The target is bacterial NADH-quinone oxidoreductase subunit C.

Target sequence: MGTRYLSGLELAHRISQRLPEAVVDANPEWVEVRPDDLVEVCRFLRDDEETDFKFLSCLTAVDRLDHFEVVYHLQSFRLNQLGVLKVKVWDREEPEVPSVTSVWLGADLQEREAYDLMGIRFRGHPDLRRLFLWEGFPGHPLRKDWLAMPGQRMPGLQRFPGEPGEPDTGRG

Starting binder sequence: DEYEEYKNLPQVKKHVSIKMSVHRKDNKEEGTYSKEQMKFLKILSKTAMIAMDENLSDEEIRKMVQEEYKKLQEQ

A model of the two together, with the target as the first chain:
């Protein structure tokens, strides 16, 4: 029954044999690759018989304060194994990574989620738009600097754009 | 169970568990999300998986998030 994680060190080794410059860092938990090599790495990990990661179990964007991480949990049902791949994004003003929707169709909504909440753009996504919030919502509410700003509140408690909302007009 | 089809439950639960584990680990290290924000993250993760299975419109997704969030505030 136990699903096995393939070590990030093993992933790094296998990736480096095909793409010698792609790996940035690795440890037992994950492998980090360059954003520019992300799609080719993902395609390799999906198609290679010894990794066979046909399924993207989860795409998670994380705000690390000075950069963003996008973390990909990959699964092979045939081999009963999991792998963890990440990329880092250092530009907080216009963060961007390649879309992996060309590799796994299940990335579609998950990339929209990350775009909506963190403001990370996914280059090549077929229809990148907010998933949970309306298009006029001010900013990206899971960014840690957005949450720290005075007057910000949880999504779903915000007024809709254009909604009348003056608390007191002097009429009593 | 969130959807009628038994065979979809393990994938939904696994997805939510993975995403929350990543955010909980980050929150222990950086400490910036409140308990309420962590609950909201869980609602969002669950809603994304349901929206995928049911092909919900953007408006339906937004309403579902608002309703689930309100339920948690009333507990």
């Amino acid at each position: 029954m136990g699903t096995r994680y393939l070590s990030g060190l093993e992933l790094a080794h296998r990736i480096s044999q095909r793409l010698p410059e792609a790996v940035v860092d690795a440890n037992p938990e994950w492998v980090e690759v360059r954003p520019d090599d992300l799609v080719e790495v993902c395609r390799f990990l999906r198609d290679d018989e010894e990794t066979d990661f046909k399924f993207l179990s989860c795409l998670t964007a994380v705000d690390r304060l000075d950069h963003f991480e996008v973390v990909y949990h990959l699964q092979s049902f045939r081999l009963n194994q999991l792998g963890v791949l990440k990329v880092k994004v250092w530009d907080r003003e216009e963060p961007e990574v390649p879309s992996v929707t060309s590799v796994w169709l299940g990335a579609d909504l998950q990339e929209r989620e990350a775009y909506d909440l963190m403001g990370i753009r996914f280059r090549g996504h077929p229809d990148l738009r907010r998933l949970f919030l309306w298009e006029g919502f001010p900013g990206h509410p899971l960014r840690k600097d957005w949450l720290a700003m005075p007057g910000q509140r949880m999504p779903g408690l915000q007024r809709f754009p254009g909604e009348p909302g003056e608390p007191d007009t002097g009429r009593g | 169970d969130e959807y009628e089809e038994y065979k979809n439950l393990p994938q939904v639960k696994k997805h939510v568990s993975i995403k929350m584990s990543v955010h909980r680990k980050d929150n222990k290290e950086e400490g910036t999300y409140s308990k309420e924000q962590m609950k909201f993250l869980k609602i969002l993760s669950k809603t994304a998986m349901i929206a995928m299975d049911e092909n919900l419109s953007d408006e339906e997704i937004r309403k579902m998030v608002q309703e689930e969030y309100k339920k948690l505030q009333e507990q």

Every structure and every effect on binding here is a computer prediction, not a measurement.

The first design made the edit L41Y in the binder's second helix, where the leucine rested against target L142. Carrying L41Y, the binder was predicted to bind about as well as the starting design, and the edit was set aside. The tyrosine kept L142, reached target L117 and hydrogen-bonded to target T60 and E113. There was evidently room for a ring, but burying its hydroxyl may have cost as much as the new bonds returned.

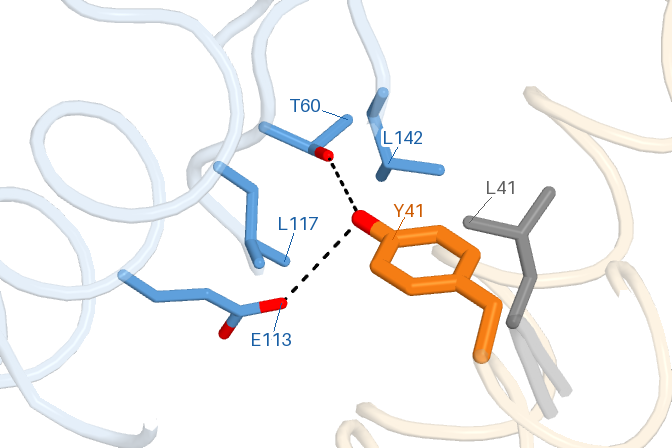
L41Y with target T60, E113, L117 and L142; close-ups show the old side chain gray, the new one orange and target residues blue. Here and below, any dashes link polar atoms that lie close in one sampled model; a bond that most other predictions lack is treated as absent in the text.

D26R reversed a charge in the first helix, where the aspartate lay against target V62 and formed salt bridges with target R64 and K144. The edit probably impaired binding, going by the model, and was dropped. The arginine kept only V62. Binder E30 picked up K144, but binder E29 lost its bridge to R64 and binder Y33 lost its hold on target L142 and K144. A positive charge likely sat poorly beside two basic residues.

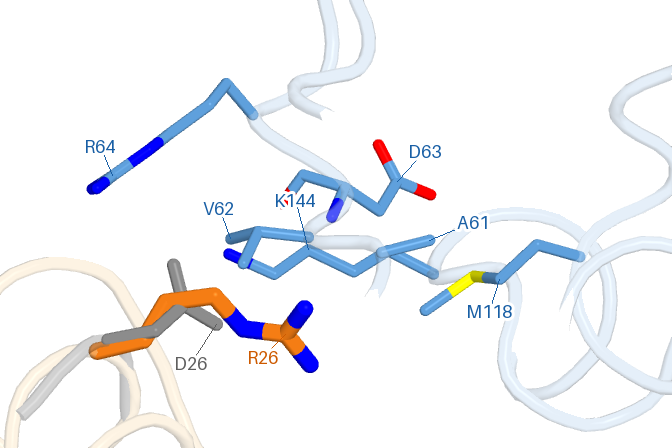
D26R with target V62, D63, R64 and K144.

In the third helix, Y69H replaced a tyrosine that leaned on target M154 and L157. The computed verdict was that Y69H left binding essentially unchanged, so the tyrosine stayed. The histidine only grazed target Q158, which suggests that the original hydrophobic contacts contributed little.

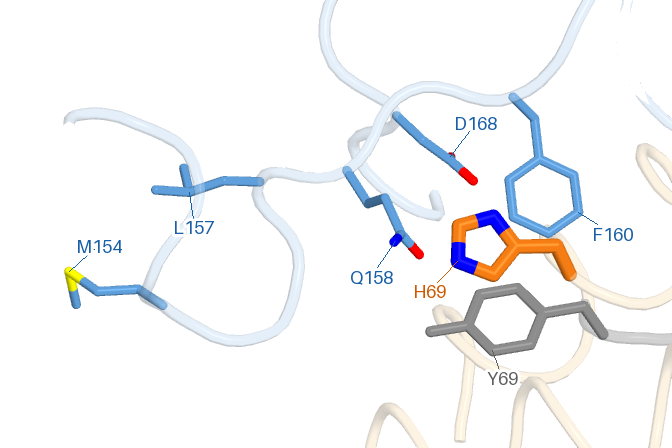
Y69H with target M154, L157 and Q158.

K14I took out a first-helix lysine that hydrogen-bonded to target Q75. Under K14I, predicted binding was worse, and the edit was discarded. The isoleucine found no lasting partner and the binder shifted. It gained backbone hydrogen bonds and some packing through its second helix, but lost contacts with target H73, E29 and L147. The long, polar lysine may have helped hold the first helix in register.

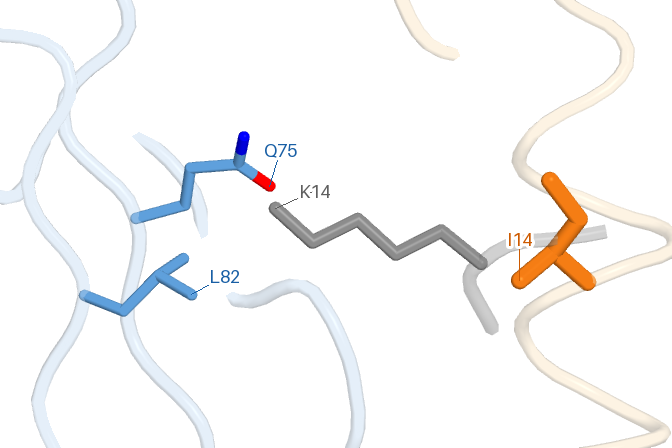
K14I with target Q75 and L82.

Two turns along that helix, V22S changed a valine that sat on T60 in a target strand. For the V22S variant, the expected strength of binding fell, and the valine was retained. The serine scarcely reached target T60 and V62, although binder I61 gained a contact with target L131. A small polar side chain presumably left bare a surface that the valine's methyl groups had covered.

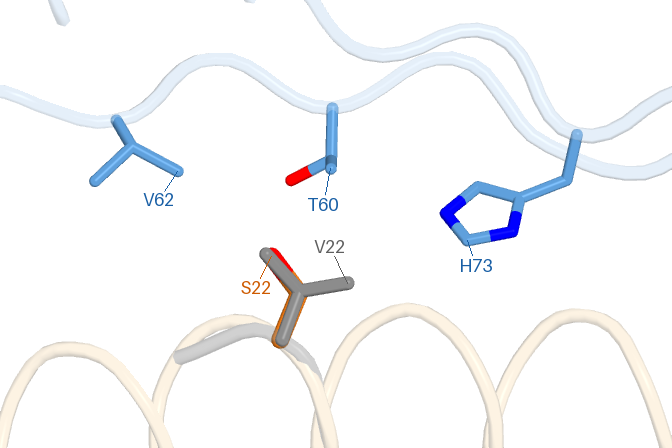
V22S with target T60, V62 and H73.

E36H altered a second-helix glutamate that had no persistent contact with the target. With E36H, modelled binding came out about equal to that of the best design so far, and the edit was not kept. The histidine found no partner either, and a distant new contact between binder Q11 and target F55 brought no evident benefit. This position appeared to lie outside the working interface.

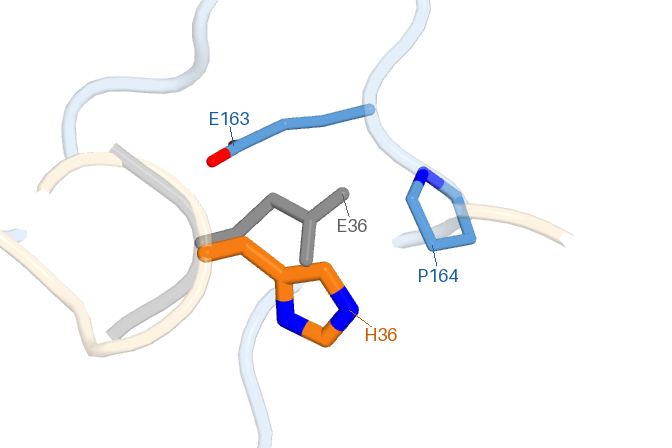
E36H with target E163 and P164, the old binder overlaid on the new pose.

I61L swapped a third-helix isoleucine, which lay against target F132, for its isomer. Carrying I61L, the binder was predicted to bind less well than the best design so far, and isoleucine stayed. The leucine touched both F132 and target L131, while binder Y33 lost target L147. The local contacts do not explain the decline, though the different branching may have changed how the helices settled.

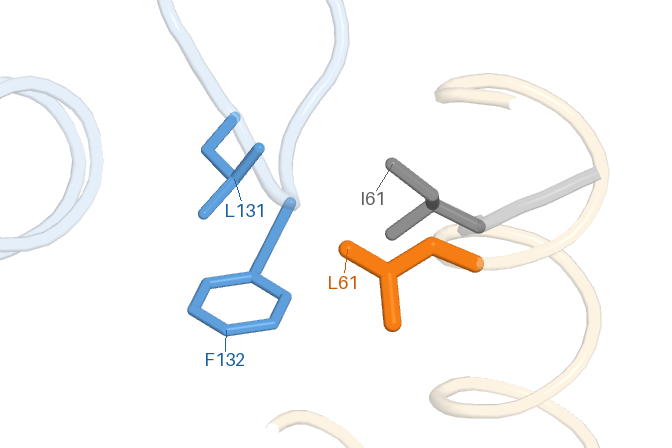
I61L with target L131 and F132.

D26Y put an aromatic ring in place of the aspartate that touched target V62 and paired with target R64 and K144. In the model, D26Y probably made no difference to binding, and it was not adopted. Both salt bridges disappeared, and the tyrosine lay on target V62 and V71 with the binder in a different pose. Hydrophobic packing may have offset the lost charge pairs, but the changed pose makes that comparison uncertain.

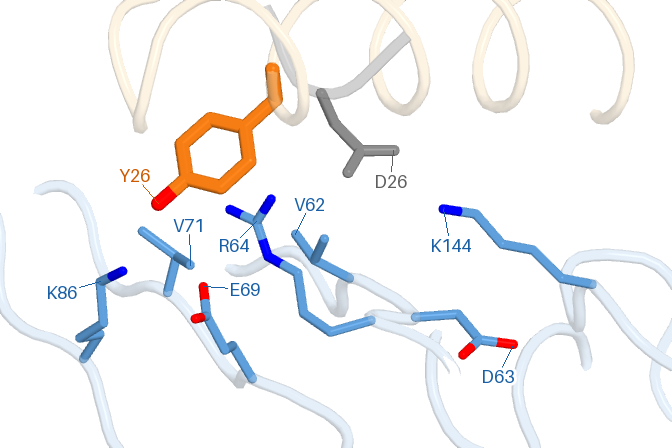
D26Y with target V62, R64, V71 and K144.

In the loop between the first two helices, Y33L replaced a tyrosine that hydrogen-bonded to the backbone of target L142 and nestled against target K144 and L147. The prediction was that Y33L weakened binding, so it was rejected. The leucine just brushed L142. Shorter and without a hydroxyl, it apparently could replace neither the ring's packing nor its hydrogen bond.

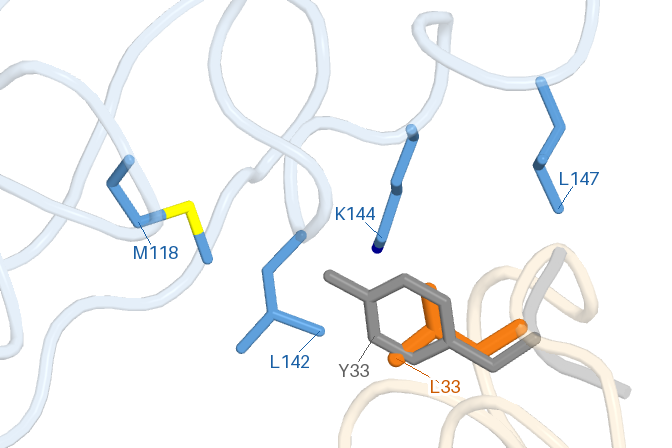
Y33L with target L142, K144 and L147.

T47D introduced a charge in the second helix, where the threonine touched target F132. Under T47D, computed binding to the target was poorer, and the threonine remained. The aspartate made no stable contact, though binder I61 gained target L131. A carboxylate is costly to strip of water, and a phenylalanine face probably offered it nothing in return.

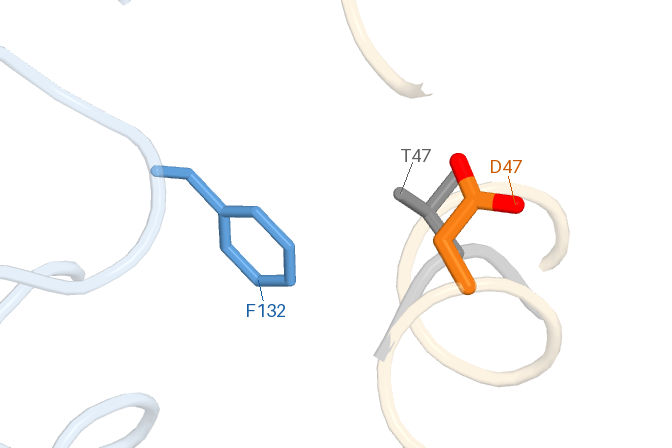
T47D with target F132.

D26Q exchanged the aspartate bridging target R64 and K144 for a neutral amide. For the D26Q variant, predicted binding strength declined, and the edit was dropped. The glutamine lay against target V62 and R64 and hydrogen-bonded to the backbone of target D63. Binder E30 again took up K144, and binder Y33 lost target L147. Across the three replacements, giving up the aspartate's salt bridges seemed costly unless something compensated, as the tyrosine may have done in its different pose.

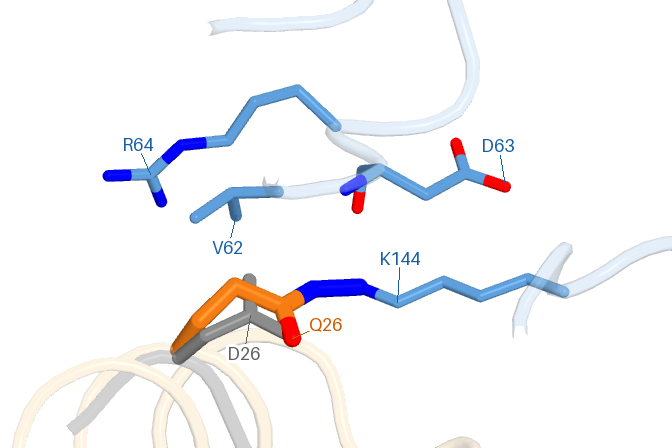
D26Q with target V62, D63, R64 and K144.

One turn further on, E29S removed the binder glutamate that also formed a salt bridge with target R64. With E29S, binding was computed to be roughly level with the best design so far, which remained the starting sequence. The serine had no regular partner on the target. This bridge was likely dispensable because binder D26 was still there to pair with the same arginine.

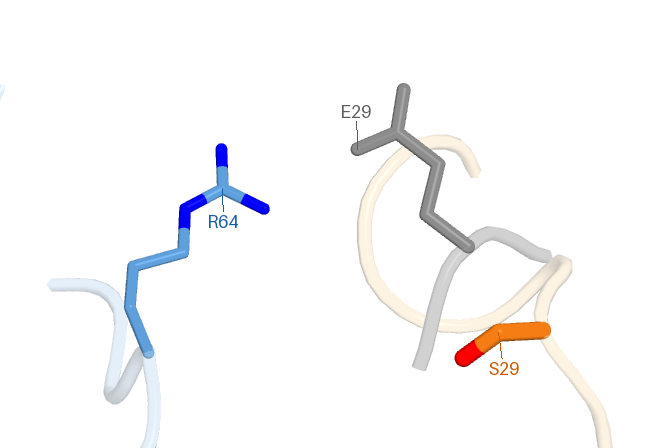
E29S with target R64.

V65I added one carbon to a third-helix valine that rested on target F132. Carrying V65I, the binder was expected to bind more weakly than the best design so far, and the edit was discarded. The isoleucine still met F132, while far away binder K14 lost its hydrogen bond to target Q75. The contacts give no clear cause, though extra bulk in a snug site could have nudged the whole binder.

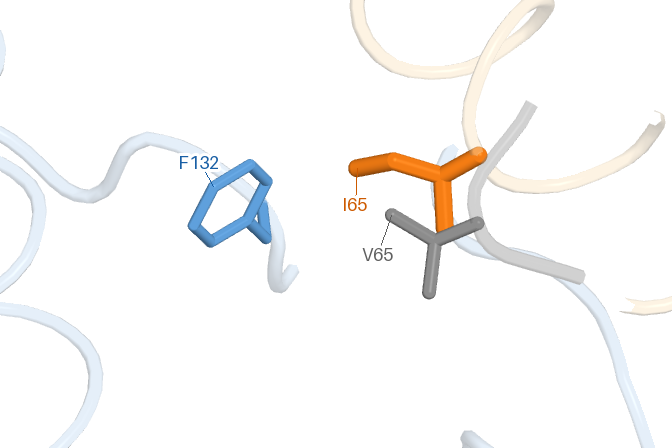
V65I with target F132.

Near the end of the first helix, E30Y replaced a glutamate that only skimmed target R64, L65 and K144. By the model's estimate, E30Y probably improved binding, and this became the best design so far. The tyrosine lay against all three residues and hydrogen-bonded to the backbone of R64. Binder Q11 gained target F55, and binder E29 gave up its bridge to R64. Arginine and lysine have long aliphatic stems, and together with the leucine these likely made a good seat for a ring.

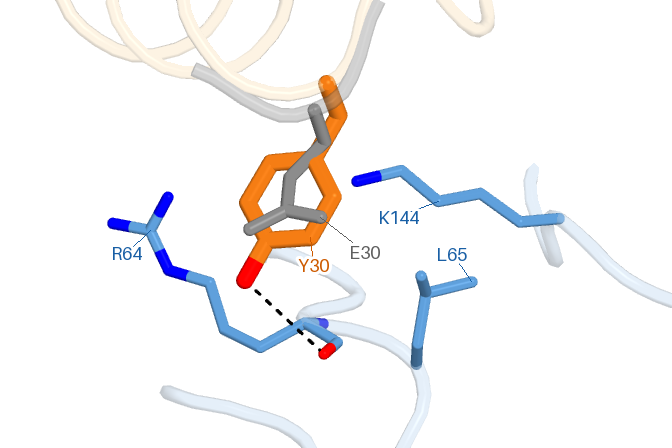
E30Y with target R64, L65 and K144.

On the E30Y background, R62Y changed a third-helix arginine that touched target F132 and hydrogen-bonded to the backbone of target R130 and L133, while sitting near the like charge of target R112. The calculation suggested that R62Y weakened binding, so the arginine stayed. The tyrosine made only glancing contact with target F132, W134, R159 and P161. The backbone hydrogen bonds were probably worth more than any relief from charge repulsion.

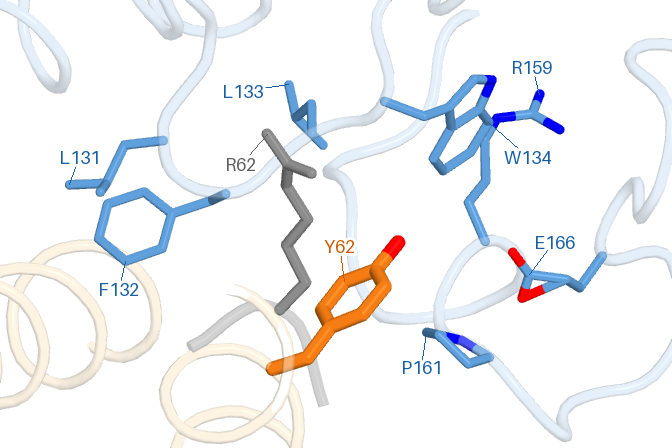
R62Y with target F132, L133, W134, R159 and P161.

Q37F, also added to E30Y, replaced a second-helix glutamine that in this background hardly touched target L147. Under Q37F, predicted binding was better, and the edit was carried forward. The phenylalanine settled against target L142 and L147, likely covering a hydrophobic patch that the amide had used poorly. The first helix adjusted too: binder K19 gained a backbone hydrogen bond to target L59 but lost packing on target T60, binder H23 traded its hydrogen bond to T60 for packing, and binder Y30 lost its backbone bond to target R64.

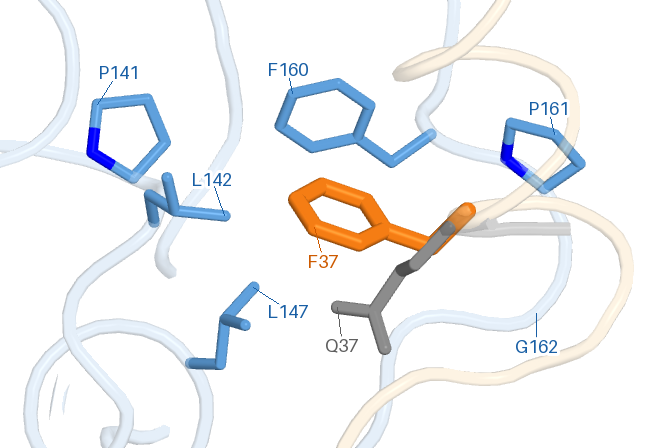
Q37F with target L142 and L147.

A48T, made on E30Y+Q37F, enlarged a second-helix alanine that fell just short of firm contact with target L109, E113, L131 and F132. For the A48T variant, the modelled strength of binding grew, and the edit was kept. The threonine packed against target L109 and Q110 and hydrogen-bonded to E113. Elsewhere, binder Q11 gained target F77 and binder Y33 lost target K144. With both a methyl and a hydroxyl, threonine seemed well matched to this partly greasy, partly polar face of a target helix.

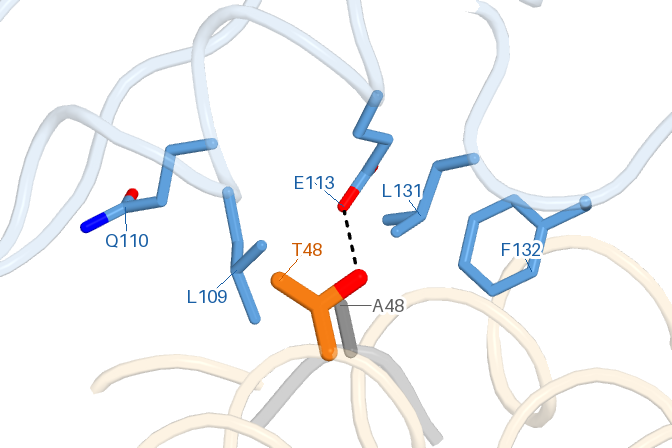
A48T with target L109, Q110, E113 and F132.

The best design overall was E30Y+Q37F+A48T, predicted to bind far better than the start and with a confidently modelled interface.

Final binder sequence: DEYEEYKNLPQVKKHVSIKMSVHRKDNKEYGTYSKEFMKFLKILSKTTMIAMDENLSDEEIRKMVQEEYKKLQEQ

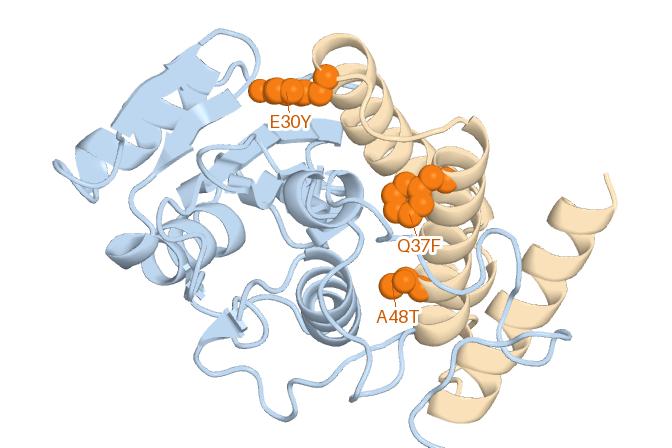
The final complex, with the target pale blue, the binder pale orange and the side chains that differ from the start as orange spheres.

For this target, the predictions favored filling out loose contacts while preserving the established ones. In the binder's first helix, that meant a long hydrogen-bond donor at 14 for target Q75, a compact hydrophobic residue at 22 on target T60, an acid at 26 for target R64 and K144, and a tyrosine at 30 across target R64, L65 and K144. The target's L142 and L147 patch suited aromatics, with tyrosine at binder 33 and phenylalanine at 37. Target F132 was best met by the existing T47, I61 and V65 of the binder, with binder R62 bonding to the nearby backbone. At binder 48, threonine served both target L109 and E113.

The predictions argued against arginine or glutamine at binder 26, a carboxylate facing target F132, shorter side chains at binder 14, 22 and 33, tyrosine at 62, and even conservative swaps at 61 and 65. Binder positions 29, 36, 41 and 69 tolerated the one substitution tried at each, with no predicted gain.